Target, a PIN domain-containing protein from Bacillota: MAAMRPFSSKTPYVFDNDCLASFLWVQRIDILKSLFGENILIPSVVKDEFKKLKRTRYGWVYQLLETEISNGIFQQCHLPAVGEIAEEFKRLINGTYGKIMGKGEAAVMAWVRYNGGTVASNNLSDVAMYCRKYSLDLISTDDILCKACHEGIISQNEGECIWAEMKRKRRVLPDYSFSEALHRFLTNAPK

Starting design, a 93-residue minibinder: SSRPFRRARREMRRVLAEAAREAEARARAGERGDEAAMDRIDDSFDRRIARASRRFERRAGRSSGRDERRLYRDQADDLINFLMLGTRIFRPD

Modelled complex:
């Protein structure tokens, strides 16, 4: 019998800003807690990206993030100032790998490469390529929603509603519906 | 299109053009390993984009027409996405 798409069990789950924002913007952090417990790790540079929203009408997004960190639902990490991880971070943000990575993406990739865990990112080009090169596990927002549905955390109908709301809020998801994403996930079909 | 729509488009083009110049300068700083320059450019980019977003929000609040308000709010929201992405707005997604 064909197995469903593999979903990494390697903790912690380290989130870049766009993947995390998908859940913050629709106020469904409960899904992340249900799937991952307290194994959700947010690099400080990713938190700093959200701090930029503070004086905009989306300041509530930053406030929600701060609340979840304060409550211990999200854990923080900091890249060391020197050493292998710091040098890799610099290479990623300097364009050494051919394209300039965002600081959040670079922090997540560099941290996971040297500490283990799972990369959570919607960047299925540059981040996925890096993860393949260094054999890092990668999950995206659509994988998380499909896994949550498979685990009974959300219904399929609820998943469709969340998917539509994420698209309305300019979040990155595949062009097809949640039902199609779920089918592909359950049959290990390509994305 | 009407005069307010043309003005709004022109203003957004100017914001995006300056942001593009900053992204290019940041890329060059990265190639030479100049971290201080990269940080300064990122801060300048963030301030510029945040100010522009607030300006479009204020214009939305002052606009009497529904279509004008929607236009300015959409532009402000596009700039929020740029603020979150930083100088990487010139990368494929």
């Amino acid at each position: 019998m064909a197995a469903m798409r593999p979903f990494s069990s390697k903790t912690p789950y380290v989130f870049d800003n766009d993947c995390l924002a998908s859940f913050l913007w629709v106020q469904r952090i409960d899904i992340l807690k249900s799937l991952f417990g307290e194994n959700i790790l947010i690099p400080s540079v990713v938190k700093d990206e959200f701090k930029k929203l503070k004086r905009t009408r989306y300041g509530w997004v930053y406030q929600l993030l701060e609340t979840e960190i304060s409550n211990g639902i999200f854990q923080q990490c900091h890249l060391p100032a020197v050493g292998e991880i710091a040098e890799e971070f610099k290479r990623l943000i300097n364009g050494t790998y051919g394209k300039i990575m965002g600081k959040g993406e670079a922090a997540v990739m560099a941290w996971v490469r040297y500490n283990g865990g799972t990369v959570a990112s919607n960047n299925l080009s540059d981040v996925a390529m890096y993860c393949r090169k260094y054999s890092l596990d990668l999950i995206s927002t659509d994988d998380i929603l499909c896994k949550a549905c498979h685990e009974g955390i959300i219904s399929q109908n609820e998943g469709e509603c969340i998917w539509a709301e994420m698209k309305r809020k300019r979040r990155v998801l595949p062009d097809y519906s949640f039902s199609e994403a779920l089918h592909r996930f359950l049959t290990n079909a390509p994305k | 299109s009407s005069r307010p729509f043309r003005r709004a488009r022109r203003e957004m083009r100017r914001v995006l053009a300056e942001a593009a110049r900053e992204a290019e300068a940041r890329a060059r700083a990265g190639e030479r390993g100049d971290e201080a320059a990269m940080d300064r450019i990122d801060d300048s980019f963030d301030r510029r984009i945040a100010r522009a977003s607030r300006r479009f929000e204020r214009r939305a609040g002052r606009s009497s027409g529904r279509d004008e308000r929607r236009l300015y709010r959409d532009q402000a929201d596009d700039l929020i996405n740029f603020l979150m992405l930083g100088t990487r707005i010139f990368r494929p997604d």

The site combines a nonpolar patch around target Trp25, Phe50, Leu53 and Tyr58 with many basic residues, including Lys52, Arg57, Lys103, Arg170 and Arg171. Binder helix 3 covers the patch, helix 2 supplies acidic side chains, helix 1 approaches target Ile93, and the tail reaches target Glu105 and Asp126. All structures and binding effects described here are computed, and none has been measured.

The first mutant carries I80T and L83F in binder helix 3 and is predicted to diminish binding relative to the start. Ile80 rests against target Trp25, Thr56 and Tyr58, whereas threonine reaches only Tyr58. Phe83 loses the packing and backbone hydrogen bond that leucine makes with target Lys52, and the binder shifts. Either mutation could be responsible, and the starting design remains the current lead.

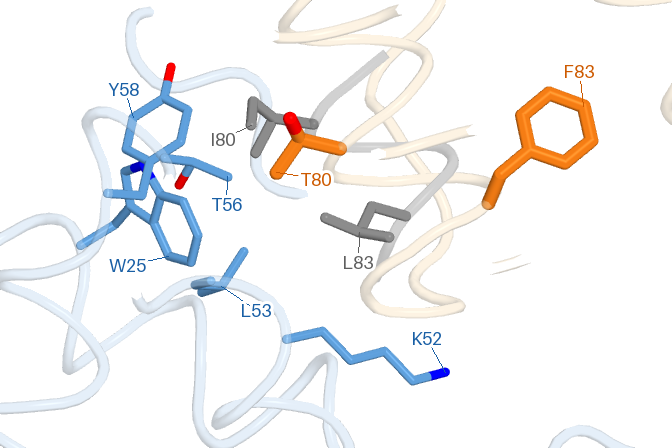
I80T and L83F near target Trp25, Lys52 and Tyr58, with old side chains gray, new ones orange and target residues blue. These views use one predicted model apiece and draw its polar contacts as dashes; the text follows the consensus of the predictions, so the two can differ.

L83V with R88Y is disfavored by the calculation. Valine lets go of target Lys52, while tyrosine keeps neither the arginine's salt bridge to target Glu105 nor its contact with Gly102. The binder moves, plausibly because helix 3 and the tail each lose an anchor.

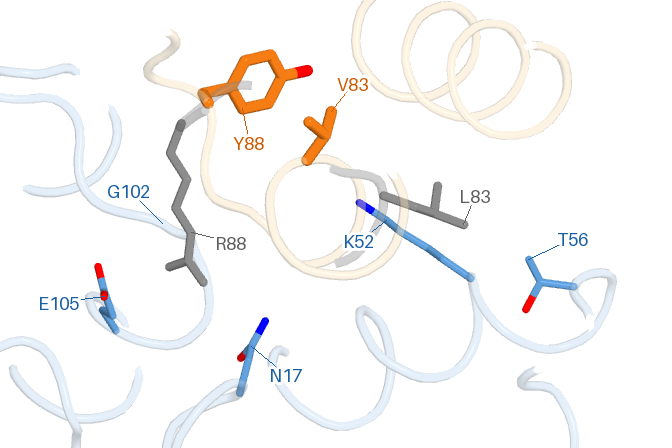
R88Y and L83V with target Lys52, Gly102 and Glu105.

Combining E57Q with L83V makes the modelled interaction weaker. Neutral Gln57 lies against target Arg57 but cannot replace the glutamate's salt bridge. Val83 again loses target Lys52, so the cost cannot be assigned to one position.

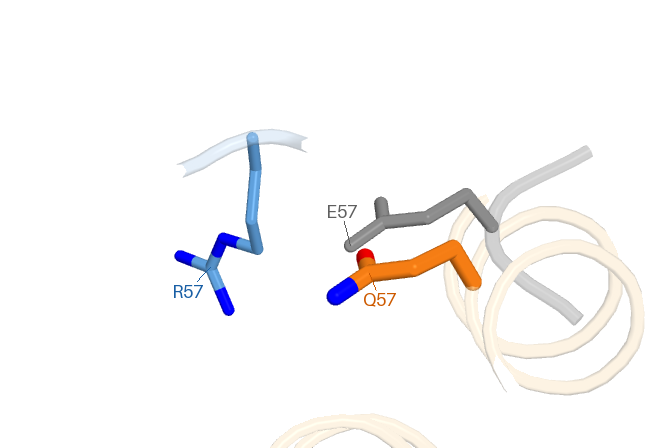
Binder mutation E57Q beside target Arg57.

D46T in helix 2 leaves predicted binding about the same and is not kept. Threonine gives up the aspartate's salt bridge to target Lys52 while staying in contact with it, which suggests that this charge pair is dispensable.

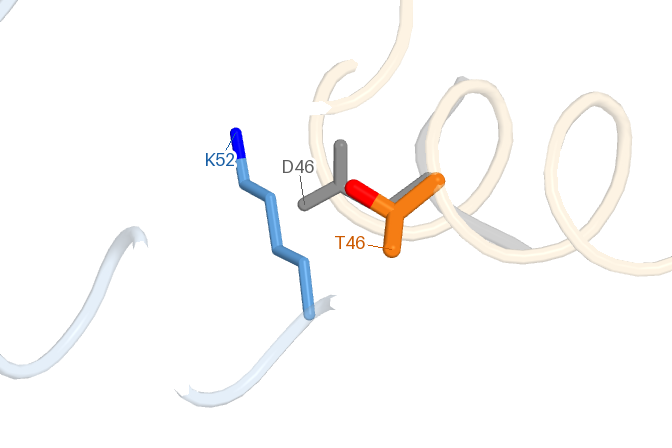
D46T beside target Lys52.

F82I in helix 3 is predicted to boost binding, and this mutant becomes the current lead. Neither phenylalanine nor isoleucine touches the target consistently. Binder Arg91 now lies near the similarly charged target Lys99, hardly an obvious benefit, so the contacts do not explain the gain.

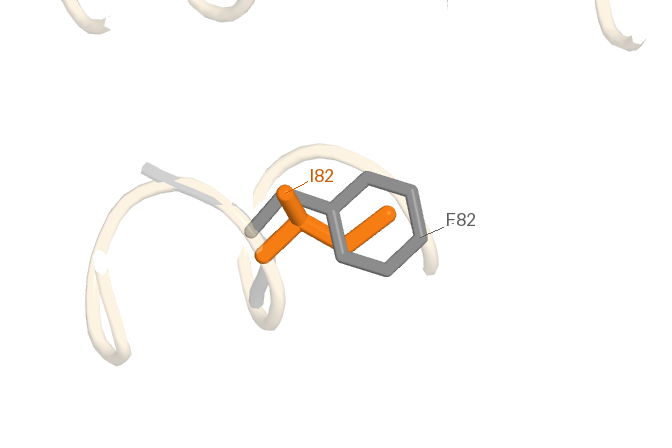
F82I, with no target residue near enough to draw.

With R26F in helix 1, the prediction is essentially unchanged, and the lead keeps arginine. Phenylalanine loses the hydrogen bond to the backbone of target Ile93 and finds no lasting partner. Binder Arg88 picks up a bond to that backbone, possibly compensating.

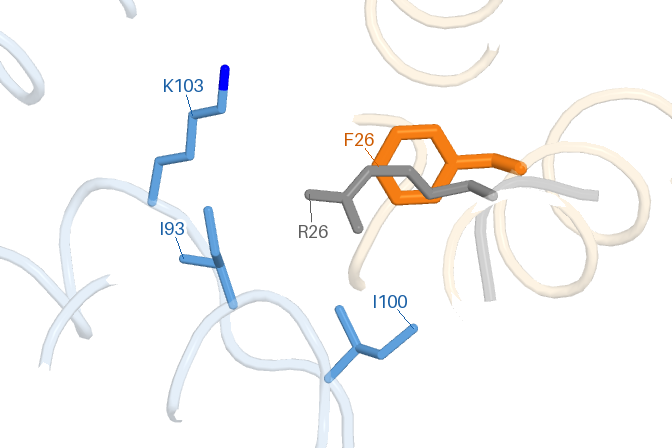
R26F with target Ile93, Ile100 and Lys103.

E57K is predicted to destabilize the complex severely. Lysine still touches target Arg57, but a salt bridge gives way to neighboring positive charges, and the binder is displaced. Together with the mutant containing E57Q, this suggests that the position needs an acid.

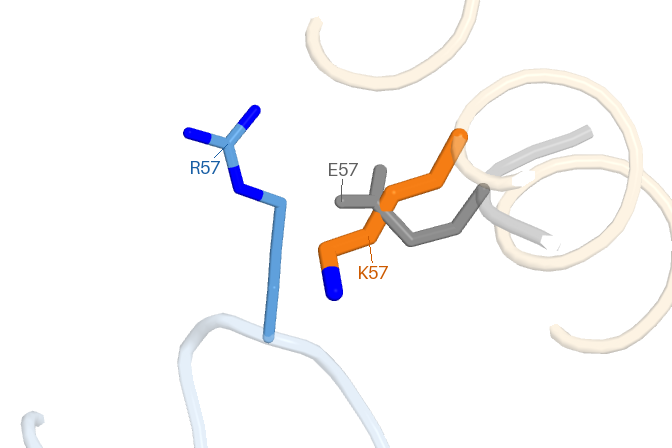
Binder mutation E57K beside target Arg57.

G30H comes out level with the current lead and is not adopted. Glycine only grazes target Asn94, whereas histidine lies against it and hydrogen bonds to its backbone. Lost links from binder Arg26 to target Ile93 and from binder Glu35 to target Lys90 may cancel the benefit.

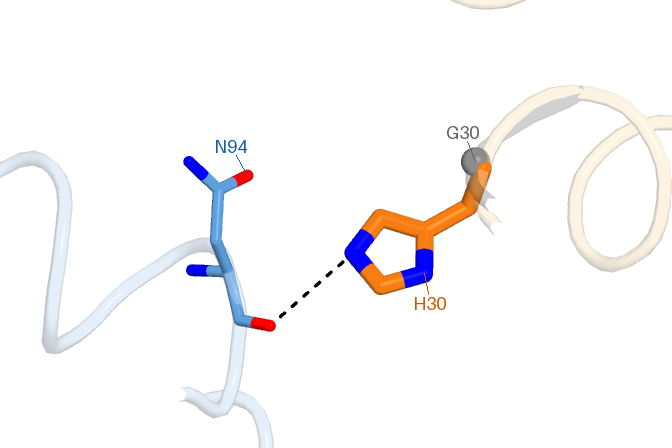
G30H near target Asn94, with the old binder superimposed on the new pose.

The mutant carrying L83D and R88Q comes out behind in the prediction. Asp83 retains the backbone hydrogen bond to target Lys52, but loses leucine's packing and forms no salt bridge in return. Gln88 touches target Ile100 and Gly102 without pairing with Glu105. Lost nonpolar contact, lost charge pairing or both may be responsible.

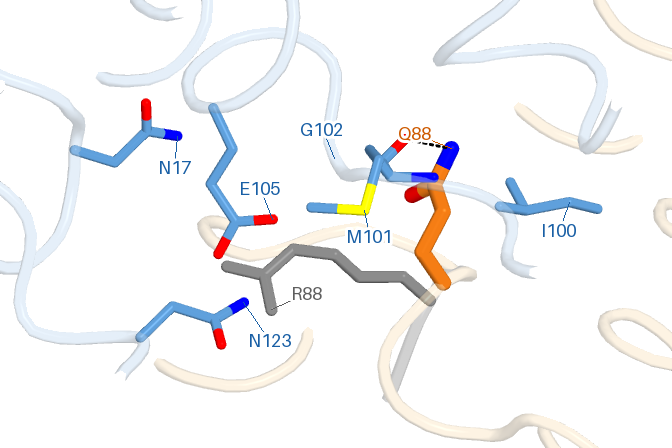
R88Q with target Ile100, Gly102 and Glu105.

On its own, I80T is predicted to diminish binding. In the current lead, Ile80 contacts target Trp25, Leu53, Thr56 and Tyr58, of which threonine keeps only the aromatic residues. The smaller, more polar side chain probably covers this nonpolar surface less well.

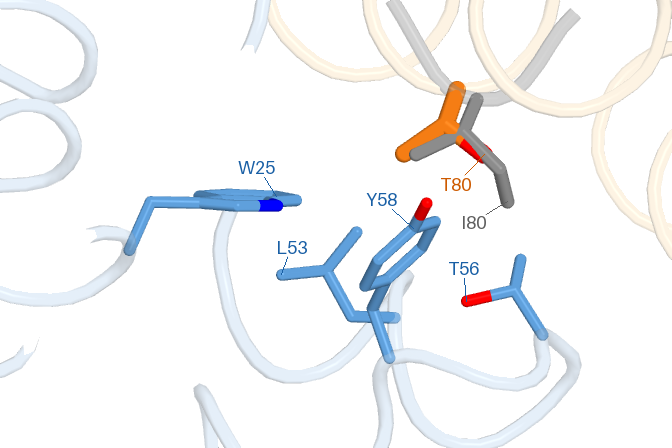
I80T among target Trp25, Leu53, Thr56 and Tyr58.

D46W with N81Y is strongly disfavored by the calculation. Trp46 touches target Lys52 without the salt bridge, and Tyr81 stays against target Arg170 but loses the asparagine's hydrogen bond to Arg171. Binder Asp42 also loses its bridge to target Lys103. Since D46T is tolerated, the added bulk or the change at position 81 is a likelier cause than the missing charge at 46.

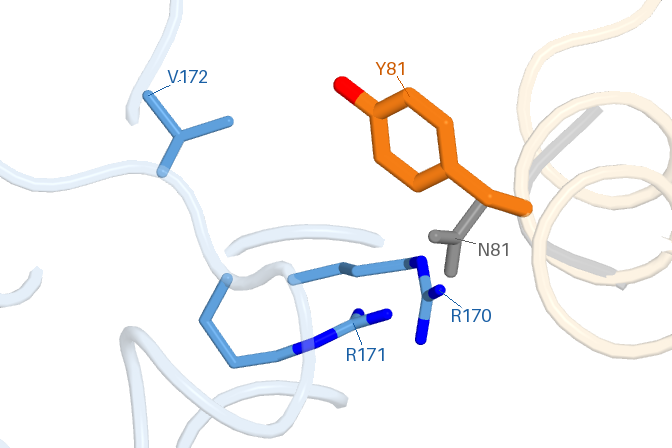
N81Y with target Arg170, Arg171 and Val172.

I80R comes out far behind in the prediction. No reliable placement of the binder emerges, so the arginine's contacts are unknown. A long, charged side chain presumably fits poorly where isoleucine meets target Trp25, Leu53, Thr56 and Tyr58.

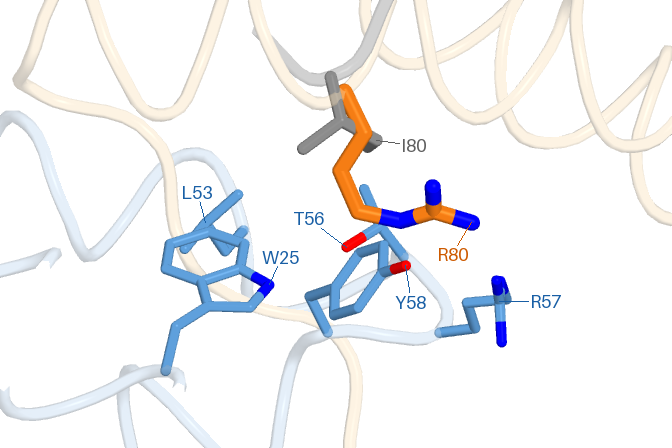
I80R superimposed on the earlier pose, near target Trp25, Leu53 and Tyr58.

E31Y and D78L together are predicted to stabilize the complex, and both enter the current lead. Glu31 merely brushes target Asn94, while tyrosine lies on Gly95 and hydrogen bonds to the backbone of Gly98 in the adjoining target loop. Glycines leave the backbone accessible to a flat ring. Leu78 forfeits a salt bridge to target Arg170, so the new tyrosine contacts may outweigh that loss, although neither mutation is tested alone.

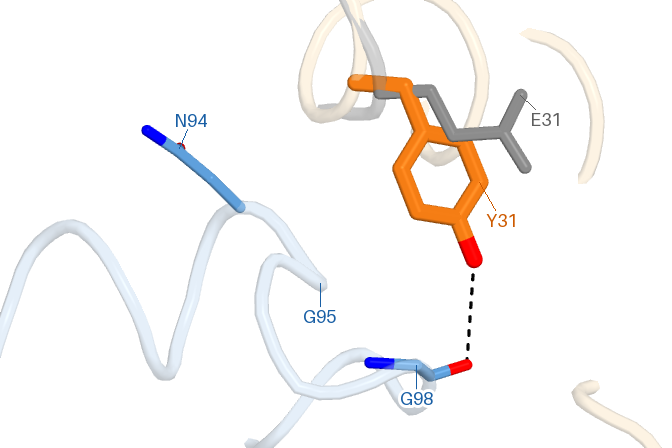
E31Y with target Asn94, Gly95 and Gly98.

With Y31D and I80T, the modelled interaction gets much weaker. Asp31 loses the tyrosine's hold on target Gly95 and Gly98, and Thr80 retains only target Tyr58. The drop is larger than for I80T alone in an earlier lead, consistent with a cost at both positions.

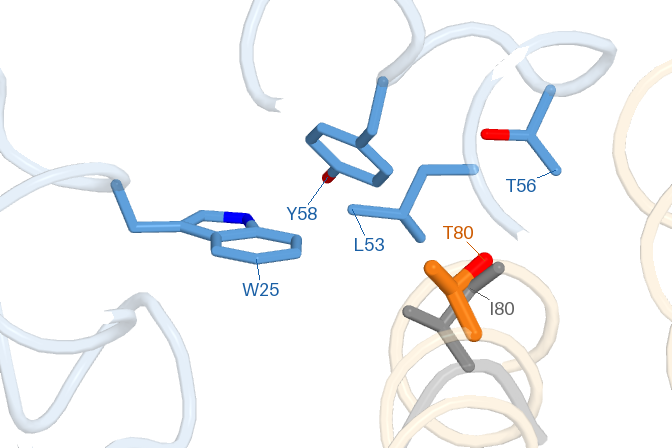
I80T with target Trp25, Leu53, Thr56 and Tyr58.

Y31R paired with E35T is predicted to diminish binding. Arg31 only skims target Asn94 instead of engaging Gly95 and Gly98, and Thr35 loses the glutamate's salt bridge to target Lys90. The result fits a preference for tyrosine at 31 without isolating it.

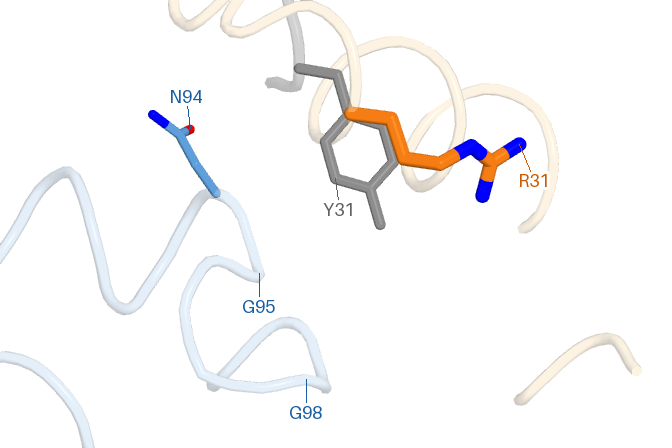
Y31R with target Asn94, Gly95 and Gly98.

R26Y with L78D comes out ahead in the prediction and becomes the current lead. Tyr26 trades the arginine's hydrogen bond to the target Ile93 backbone for nonpolar contact with Ile100. Restoring Asp78 recovers the salt bridge to target Arg170, which also gains a backbone hydrogen bond with binder Asp74. Either mutation may contribute, and the neutral result for R26F suggests that an aromatic ring alone is not enough.

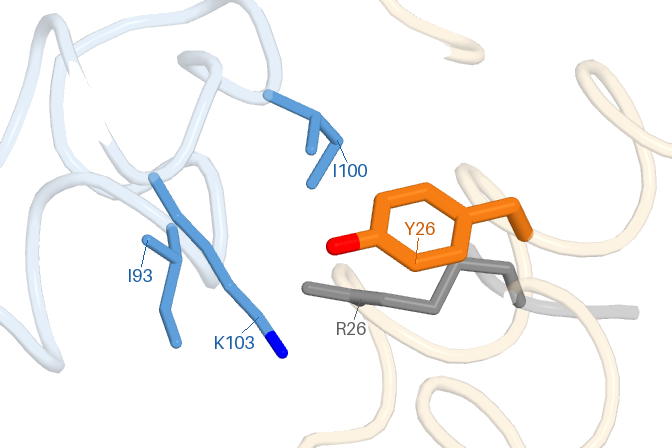
R26Y with target Ile93, Ile100 and Lys103.

The combination of G30A and R73H is predicted to destabilize the complex. Ala30 settles against target Ile100, which glycine scarcely reaches, while binder Tyr26 loses that contact, so the added methyl may crowd its neighbors. His73 largely withdraws from target Arg57, removing the arginine's packing along with a close approach of like charges.

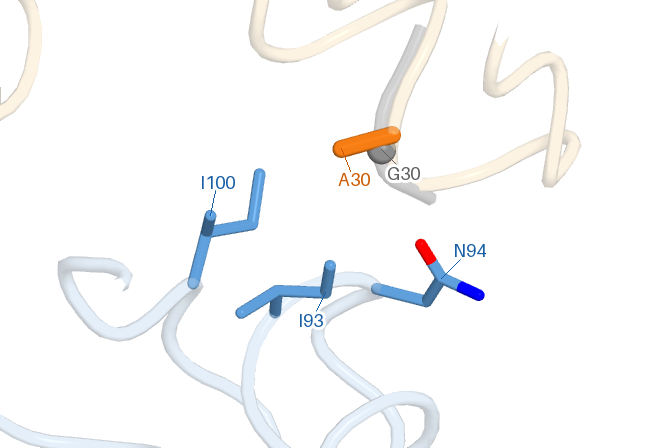
G30A with target Ile93, Asn94 and Ile100.

R73H with N81E is disfavored by the calculation. Glu81 keeps contact with target Arg170 and turns the hydrogen bond to Arg171 into a salt bridge. However, His73 again barely reaches target Arg57, and binder Met84 loses target Ala21 and Trp25. Both mutants containing R73H fall behind, hinting that Arg73 is useful despite its charge, though neither isolates it.

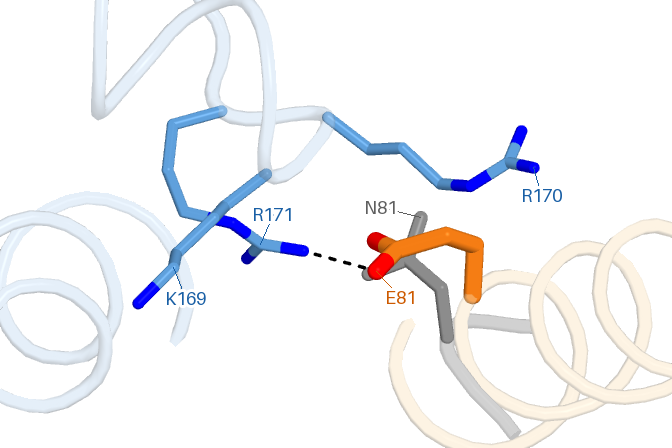
N81E with target Lys169, Arg170 and Arg171.

The best design overall carries R26Y, E31Y and F82I, with Asp78 restored. It comes out far ahead of the start in the prediction, and its interface is modelled with confidence.

Final design: SSRPFRRARREMRRVLAEAAREAEAYARAGYRGDEAAMDRIDDSFDRRIARASRRFERRAGRSSGRDERRLYRDQADDLINILMLGTRIFRPD

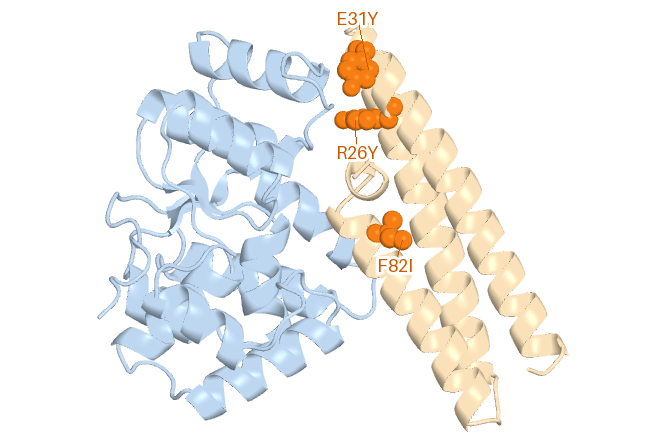
The final complex, with the target pale blue, the binder pale orange and the side chains changed by R26Y, E31Y and F82I as orange spheres.

The predictions favor a binder with a nonpolar center on helix 3. Binder Ile80 lies against target Thr56 and Tyr58, binder Leu83 against target Lys52, and binder Met84, which is never varied, against target Trp25, Phe50 and Leu53. On helix 1, the favored combination is tyrosines at 26 and 31, covering the target loop from Gly95 to Ile100, with glycine at 30. Isoleucine is preferred to phenylalanine at binder position 82 for reasons the contacts do not reveal.

Around this center, the predictions favor complementary polar groups, most clearly an acid at binder position 57 facing target Arg57. Less direct evidence supports binder Asp78 and Asn81 at target Arg170 and Arg171, and binder Arg88 at target Glu105, while the charge at binder position 46 appears optional. The clearest changes to avoid are a polar or charged residue at 80 and a positive charge at 57. The paired mutations also argue against replacing binder Tyr31, Arg73 or Leu83, and against placing bulky aromatics at both 46 and 81.